# Edits to a helical minibinder against a VRR-NUC domain-containing protein

Target, a VRR-NUC domain-containing protein: MRKESVEQEIVISWCNIQSCAYKELELIHHVPNGGKRNRLEAAALKRQGVKAGVPDLSLPVARNNFHGLYIEMKVGSNTCTDNQKEWLRRLKEEGYMCKVCYGADEAIGIIKEYLNIKERW

Starting minibinder, 85 residues: DEKALNEAKRLVKKAKKAVDAHEKKPGPISDATLKTFKLLFDMLEPAVKYAEKLVAKGDDKFKKLAKDIRKLIAKIKPIIEEAQQ

This is the structural model for those sequences.
Amino acid sequence: MRKESVEQEIVISWCNIQSCAYKELELIHHVPNGGKRNRLEAAALKRQGVKAGVPDLSLPVARNNFHGLYIEMKVGSNTCTDNQKEWLRRLKEEGYMCKVCYGADEAIGIIKEYLNIKERW
Amino acid sequence: DEKALNEAKRLVKKAKKAVDAHEKKPGPISDATLKTFKLLFDMLEPAVKYAEKLVAKGDDKFKKLAKDIRKLIAKIKPIIEEAQQ
Repeated sequence: MRKESVEQEIVISWCNIQSCAYKELELIHHVPNGGKRNRLEAAALKRQGVKAGVPDLSLPVARNNFHGLYIEMKVGSNTCTDNQKEWLRRLKEEGYMCKVCYGADEAIGIIKEYLNIKERW
Repeated sequence: DEKALNEAKRLVKKAKKAVDAHEKKPGPISDATLKTFKLLFDMLEPAVKYAEKLVAKGDDKFKKLAKDIRKLIAKIKPIIEEAQQ
């Protein structure tokens, strides 16, 4: 079982390569949602708008009457915090597709479905 | 996209390592190994199509990359097919 950050890197690498065929995937990005060095850095990032609980990945591409796709990455039996659940709920209310994905395979599958990318197998 | 092609070079290195490991270790592959090969194939295929497109436009520096990717696809595809039977 790889760490969550490793699974996220796999998704990003996949998206970067697939952007050769699906240019929309150039827009996938990680939304900062925590992680910090020290108190001064943390305070500065918070003043700049970093918020805990925001889903890990954002694809700001409108499809199927959604304004974009948000993905919360998880591994193993990890579950969303209450803060993460609230972010997902409120983003859904604003018209975004929101998914919790366990590992890179699930996240890639959701992205393929969202963009109607045909499976090769 | 240059970023995608840099990822393709990293991908070739990873795929070569996975194929070499499989060739050293005969026998059925695990579900995890199968997923790894499927992911590698899923990334190698669009990468090679793009590299070949650039070669067709005269960018000869991509000839080796395209050739390397095609060799890896040819080795990976039967591994996946056998594991699914």

The site combined a target helix, bearing Ser13, Trp14, Asn16, Ile17, Gln18 and Cys20, with Lys112 on another helix and Arg120 and Trp121 in the C-terminal loop. The binder laid helix 2 across these features, with helix 1 beside target Asn16 and helix 3 beside target Trp121.

All structures and binding changes were predicted computationally, and none was measured. Each round edited the best design so far, called the working design, and only improvements were carried forward.

## Round 1: Lys38→Ile/Glu45→Tyr

On binder helix 2, Lys38 lay against target Trp121, and Glu45 formed a salt bridge with target Arg120. The pair of edits was predicted to weaken binding greatly. No reliable pose emerged. Losing either the long lysine chain beside the indole or the charge pair could have been responsible.

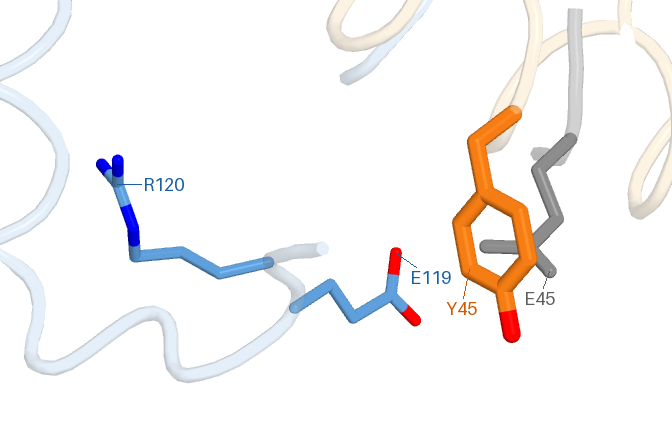
Glu45→Tyr, with the old side chain gray, the new one orange, and target Glu119 and Arg120 blue. Dashes in these pictures mark polar contacts in a single prediction; a bond that most other predictions lack is treated as absent in the text.

## Round 2: Glu7→Asn

Glu7, on binder helix 1, hydrogen-bonded to target Ser13 and Asn16 and leaned on Ile17. By prediction, the edit probably impaired binding. The binder could not be placed with confidence, but the shorter asparagine may have lacked the reach to meet the target helix.

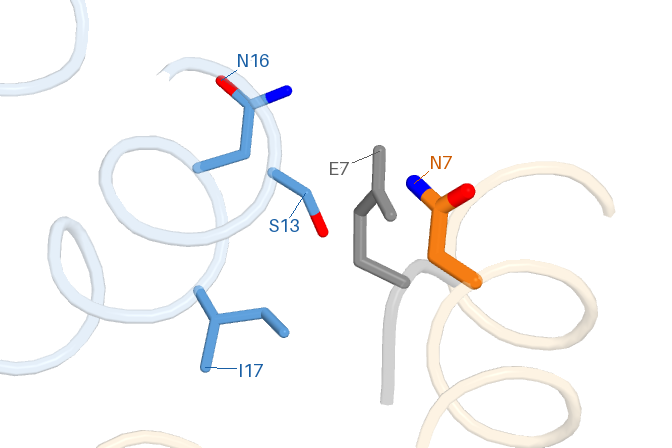
Glu7→Asn beside target Ser13, Asn16 and Ile17.

## Round 3: Asp1→Asn/Lys35→Arg

The binder's N-terminal Asp1 sat near the like-charged target Glu26, while Lys35 on helix 2 grazed target Asp105. The edits were expected to leave binding about as it was. Asn1 hydrogen-bonded to Glu26, and Arg35 still only brushed Asp105. Relieving repulsion at a presumably mobile terminus may have been worth little.

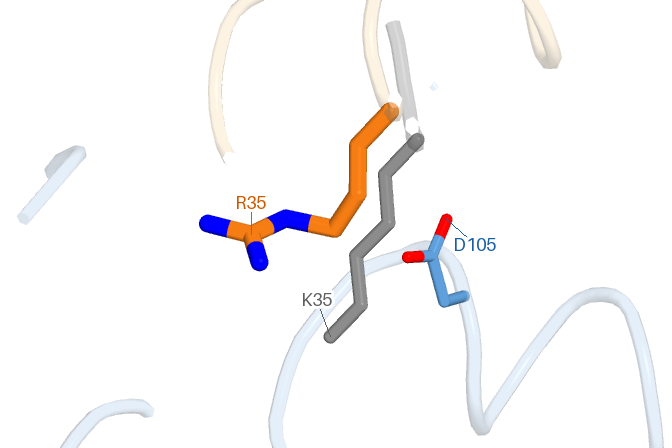
Lys35→Arg beside target Asp105.

## Round 4: Asp42→Gln

Asp42, on binder helix 2, made a hydrogen bond to target Trp14, backbone hydrogen bonds with Gln18 and Arg120, and salt bridges with Lys112 and Arg120. The edit yielded a looser predicted binder. Its pose was uncertain, but a longer, neutral amide probably suited this basic patch less well than a compact carboxylate.

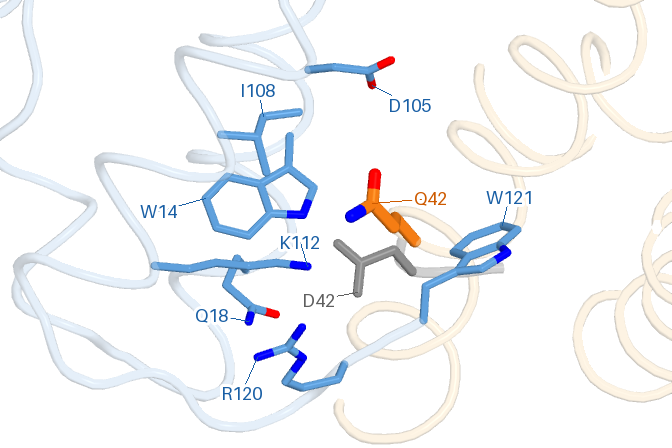
Asp42→Gln among target Trp14, Gln18, Lys112 and Arg120.

## Round 5: Pro46→Ala

Pro46, on binder helix 2, rested against target Arg120. Calculations indicated that the edit was roughly neutral toward complex formation. Ala46 met target Ile17 and Gln18, and binder Met43 reached Ser13. However, Arg120 lost its salt bridge with binder Glu45 and backbone hydrogen bond with Asp42, and lay near binder Lys49, a like charge. Gains and losses may have cancelled.

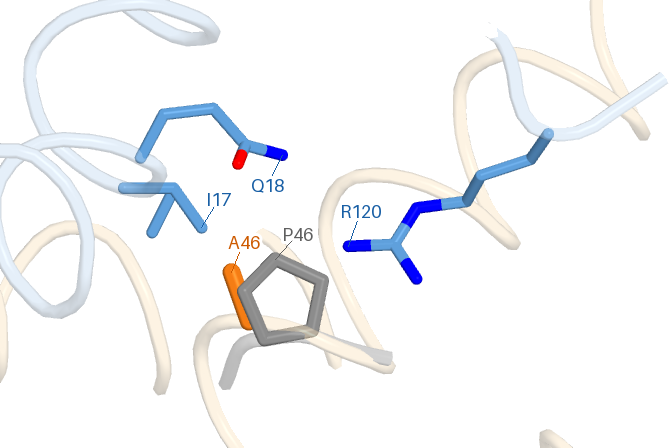
Pro46→Ala with target Ile17, Gln18 and Arg120.

## Round 6: Gln84→Leu

Gln84, at the end of binder helix 3, scarcely reached target Trp121. The computed verdict was improved binding, and the edit entered the working design. Leu84 packed against the indole. That hydrophobic contact apparently outweighed the loss of the contacts that binder Asp42 and Pro46 had made with target Arg120.

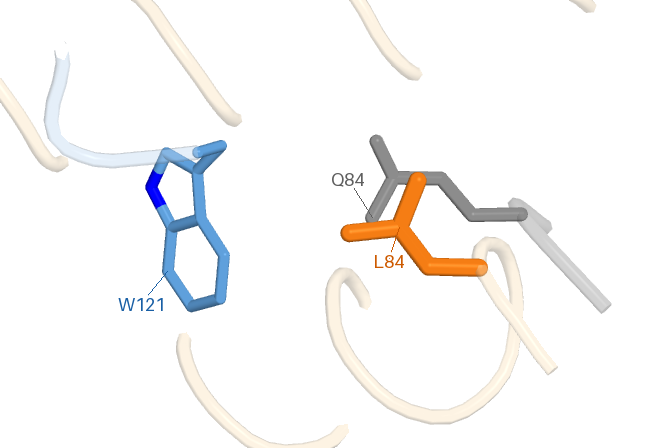
Gln84→Leu beside target Trp121.

## Round 7: Glu45→Lys/Leu84→Met

Binder Glu45 paired with target Arg120, and the newly adopted Leu84 lay on Trp121. Together the edits weakened predicted binding, leaving no dependable pose. A lysine facing an arginine was a likely liability, although the more flexible methionine could also have contributed.

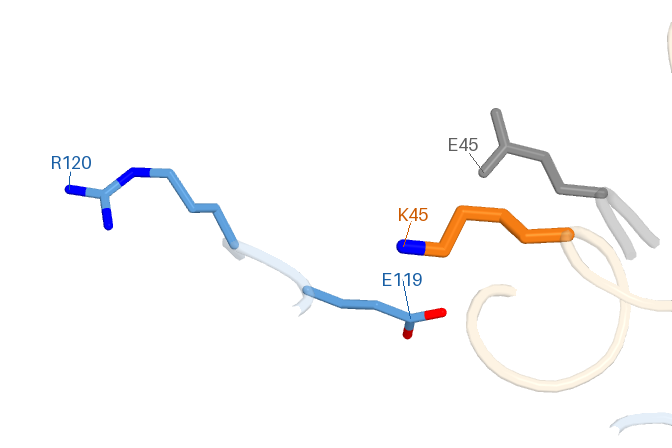
Glu45→Lys near target Glu119 and Arg120.

## Round 8: Lys38→Asn

Lys38 ran from binder helix 2 alongside target Trp121. This edit probably impaired binding severely, according to the calculations. No convincing pose remained. Lysine can lay its methylenes along an indole and offer its charge to the ring, and a short, neutral asparagine presumably could do neither.

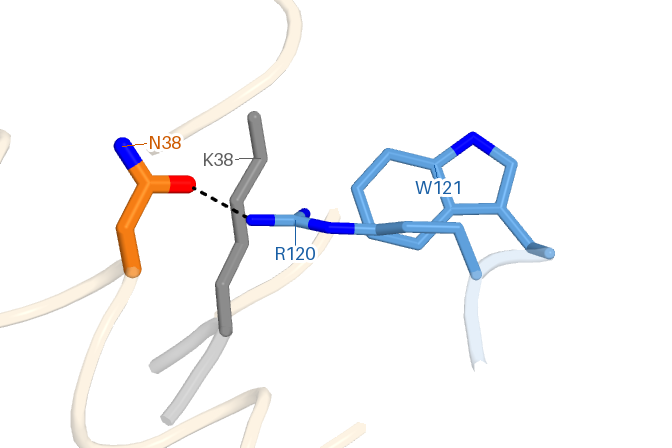
Lys38→Asn near target Arg120 and Trp121.

## Round 9: Leu11→Arg/Glu45→Asp

Leu11 on binder helix 1 touched target Ile17, while Glu45 bridged to target Arg120. The edits were expected to weaken binding sharply, and the binder's placement became uncertain. Arginine may have brought charge against a hydrophobic surface, and aspartate may have fallen short of Arg120; the effects could not be separated.

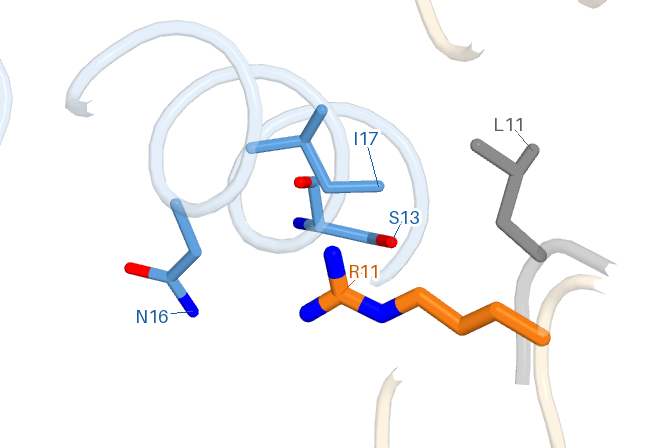
Leu11→Arg, laid onto the earlier design's pose, near target Ser13, Asn16 and Ile17.

## Round 10: Asp42→Val/Ile80→Met

Binder Asp42 engaged target Trp14, Gln18 and Lys112, and Ile80 on helix 3 contacted target Trp121. The pair yielded a far looser modelled binder, without a trustworthy pose. Valine offers neither a side-chain hydrogen bond nor a charge, a plausible cause, though methionine might also have disturbed packing around Trp121.

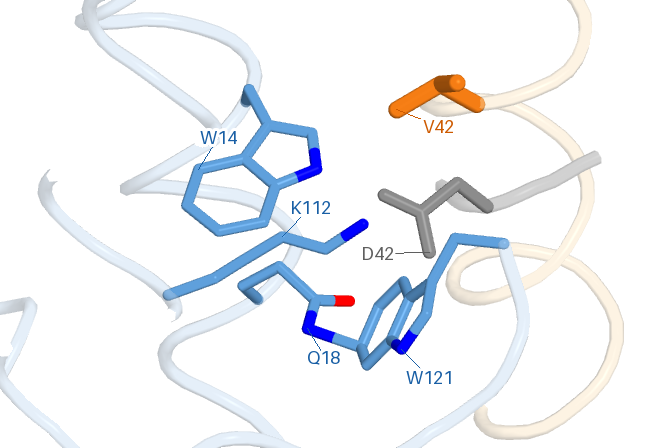
Asp42→Val among target Trp14, Gln18, Lys112 and Trp121.

## Round 11: Ala4→Phe

Ala4, early in binder helix 1, only skimmed target Asn16, Ile17 and Cys20. Calculations indicated that the edit favored complex formation, and it was kept. Phe4 took over from binder Leu11 against Ile17, and binder Asp42 regained its salt bridge with target Arg120. The ring likely filled space that a methyl group had left open.

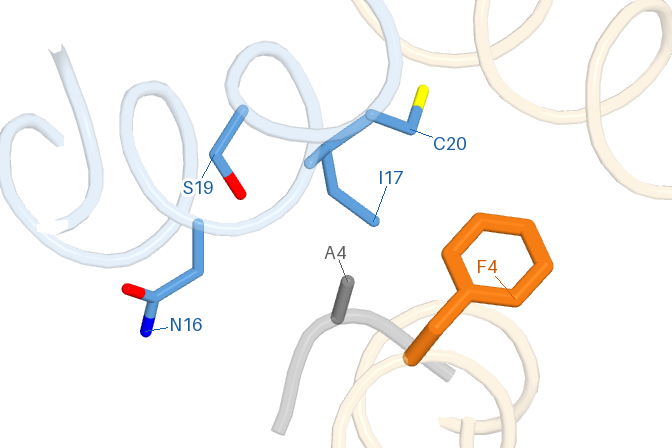
Ala4→Phe with target Asn16, Ile17, Ser19 and Cys20.

## Round 12: Glu7→Gln

Binder Glu7 still hydrogen-bonded to target Ser13 and Asn16. Predicted binding held about steady after the edit. Gln7 lost those bonds but stayed against Asn16. Set beside the asparagine result, obtained on an earlier working design, this suggested that length mattered more here than charge.

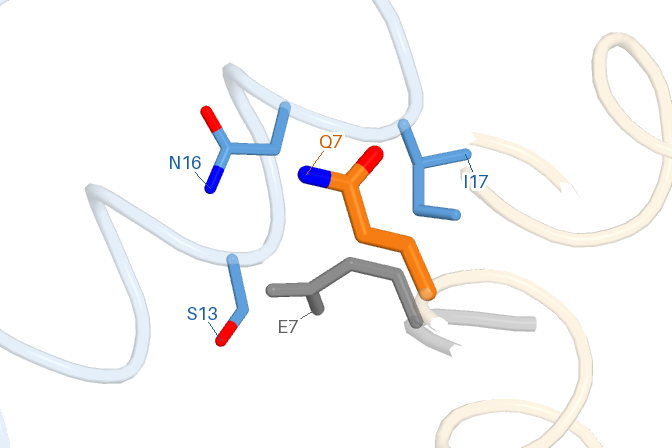
Glu7→Gln beside target Ser13, Asn16 and Ile17.

## Round 13: Glu7→Ile/Asp42→Met

Both binder carboxylates became hydrophobic: Glu7, bonded to target Ser13 and Asn16, and Asp42, bonded to target Trp14, Gln18, Lys112 and Arg120. The edits greatly weakened computed binding. No pose was well supported. Stranding the polar partners of Asp42 was a reasonable explanation, but the share due to Ile7 was unknown.

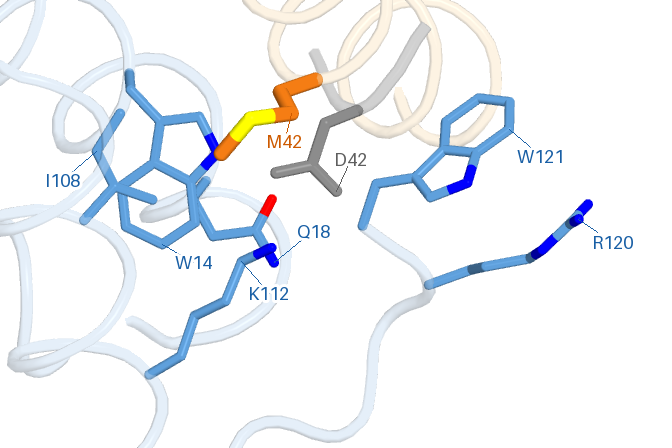
Asp42→Met among target Trp14, Gln18, Lys112 and Arg120.

## Round 14: Met43→Trp/Pro46→Gln

On binder helix 2, Met43 nestled against target Trp14 and Ile17, while Pro46 lightly touched Ile17, Gln18, Cys20 and Arg120. By prediction, the pair probably impaired binding heavily. The complex had no clear geometry. The bulky indole may not have fitted where methionine did, or glutamine may have been too polar for its surroundings.

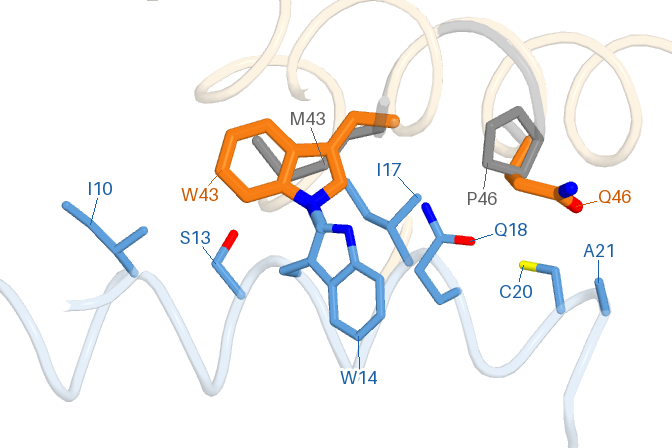
Met43→Trp/Pro46→Gln facing target Trp14, Ile17, Gln18 and Cys20.

## Round 15: Glu7→Tyr/Asp42→Arg

Binder Glu7 bonded to target Ser13 and Asn16, and Asp42 engaged target Trp14, Gln18, Lys112 and Arg120. The edits were expected to leave binding roughly unchanged. The binder, however, adopted a different pose: Tyr7 lay against target Cys20, Ala21 and Trp121, and Arg42 had no consistent partner. The tie therefore did not show that the original interface tolerated arginine.

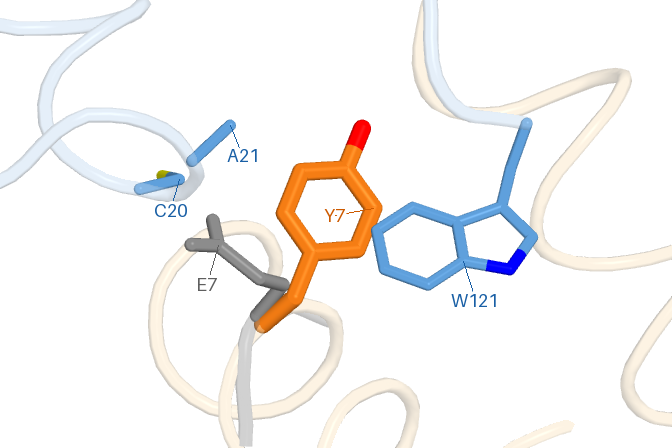
Glu7→Tyr, with the old binder laid onto the new pose, near target Cys20, Ala21 and Trp121.

## Round 16: Glu7→His/Tyr50→Leu

In the working design, Glu7 bonded to target Ser13 and Asn16, and Tyr50 on helix 2 covered target Cys20. The edits yielded a much looser predicted binder. His7 kept a hydrogen bond to Asn16 and Leu50 still met Cys20, but binder Asp42 lost its bonds to target Trp14 and Arg120. Either edit might have subtly shifted the seating of helix 2.

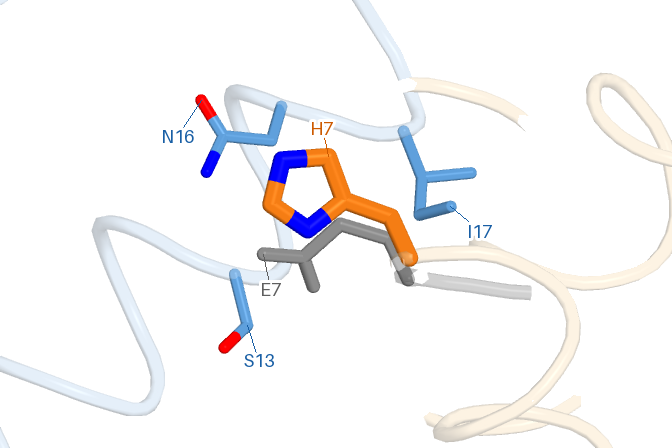
Glu7→His beside target Ser13, Asn16 and Ile17.

## Round 17: Pro46→Val

Binder Pro46 made only glancing contact with target Ile17, Gln18, Cys20 and Arg120. Calculations indicated that valine favored complex formation, and it joined the working design. Val46 fitted against target Ile17, Gln18, Cys20 and Ala21, and binder Phe4 reached Cys20, although Glu45 lost its bridge to Arg120. Since alanine had earlier been neutral, the benefit probably came from added hydrophobic bulk more than from removing a helical proline.

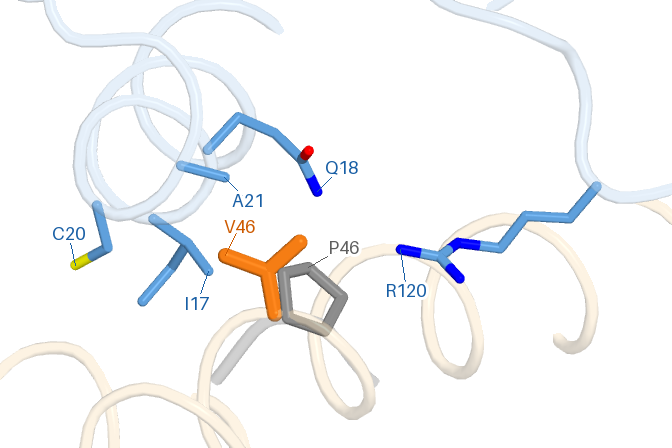
Pro46→Val with target Ile17, Gln18, Cys20, Ala21 and Arg120.

## Round 18: Leu39→Ile/Lys77→Glu

Leu39 on binder helix 2 lay against target Trp14, and Lys77 on helix 3 hardly met target Trp121. The computed verdict was improved binding, and both edits were kept. Ile39 contacted target Ile10 and Ile108, while Glu77 paired with Arg120 and rested on Trp121.

Binder Glu45 recovered its bridge to Arg120 but no longer packed against it. Binder Asp42 settled onto Trp14 while giving up its bonds to Gln18 and Arg120. Better hydrophobic fit, better charge pairing or both could explain the gain.

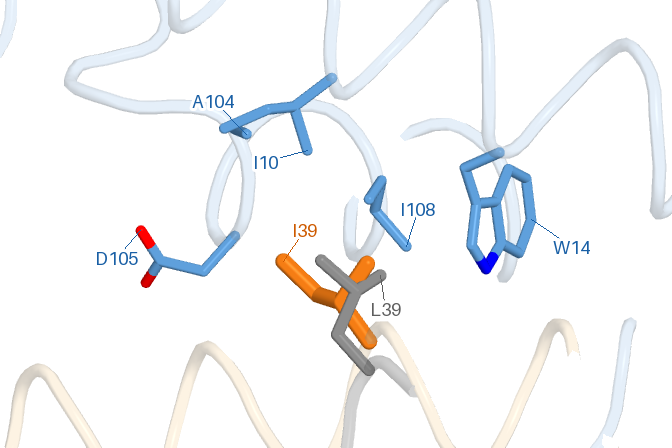
Leu39→Ile among target Ile10, Trp14, Ala104, Asp105 and Ile108.

## The final design

The best design carried Ala4→Phe/Leu39→Ile/Pro46→Val/Lys77→Glu/Gln84→Leu. Its interface was confidently modelled, and its predicted binding was far better than that of the start.

Final sequence: DEKFLNEAKRLVKKAKKAVDAHEKKPGPISDATLKTFKILFDMLEVAVKYAEKLVAKGDDKFKKLAKDIRKLIAKIEPIIEEALQ

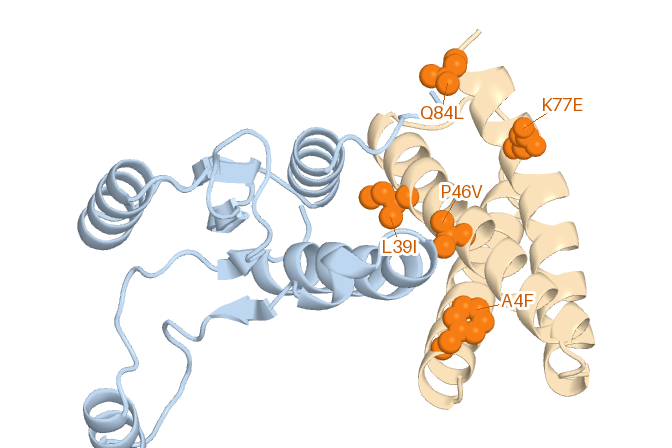
The final complex, with the target pale blue, the binder pale orange and side chains differing from the start as orange spheres.

## What this target wants from a binder

The predictions favored enclosing target Trp121 with long or hydrophobic binder side chains: Lys38, Phe41, Ile80 and Leu84. Along the target's Trp14 to Ala21 stretch they favored fitted nonpolar groups, with Phe4 and Val46 each helping in its own right and Met43 and Tyr50 completing the surface. Binder Ile39, tested only alongside Glu77, extended the packing to target Ile10 and Ile108.

They also favored complementary charge: binder Asp42 beside target Trp14 and Lys112, and Glu45 and Glu77 facing target Arg120. Binder Lys35 paired with target Asp105 in the final model. Position 7 accepted glutamate or glutamine and was not among the final contacts.

For this pose, the predictions argued against asparagine at binder positions 7 or 38 and against neutralizing Asp42. Less certainly, because the edits came in pairs, they disfavored replacing Glu45, enlarging Met43, shrinking Tyr50 or putting a charge at position 11.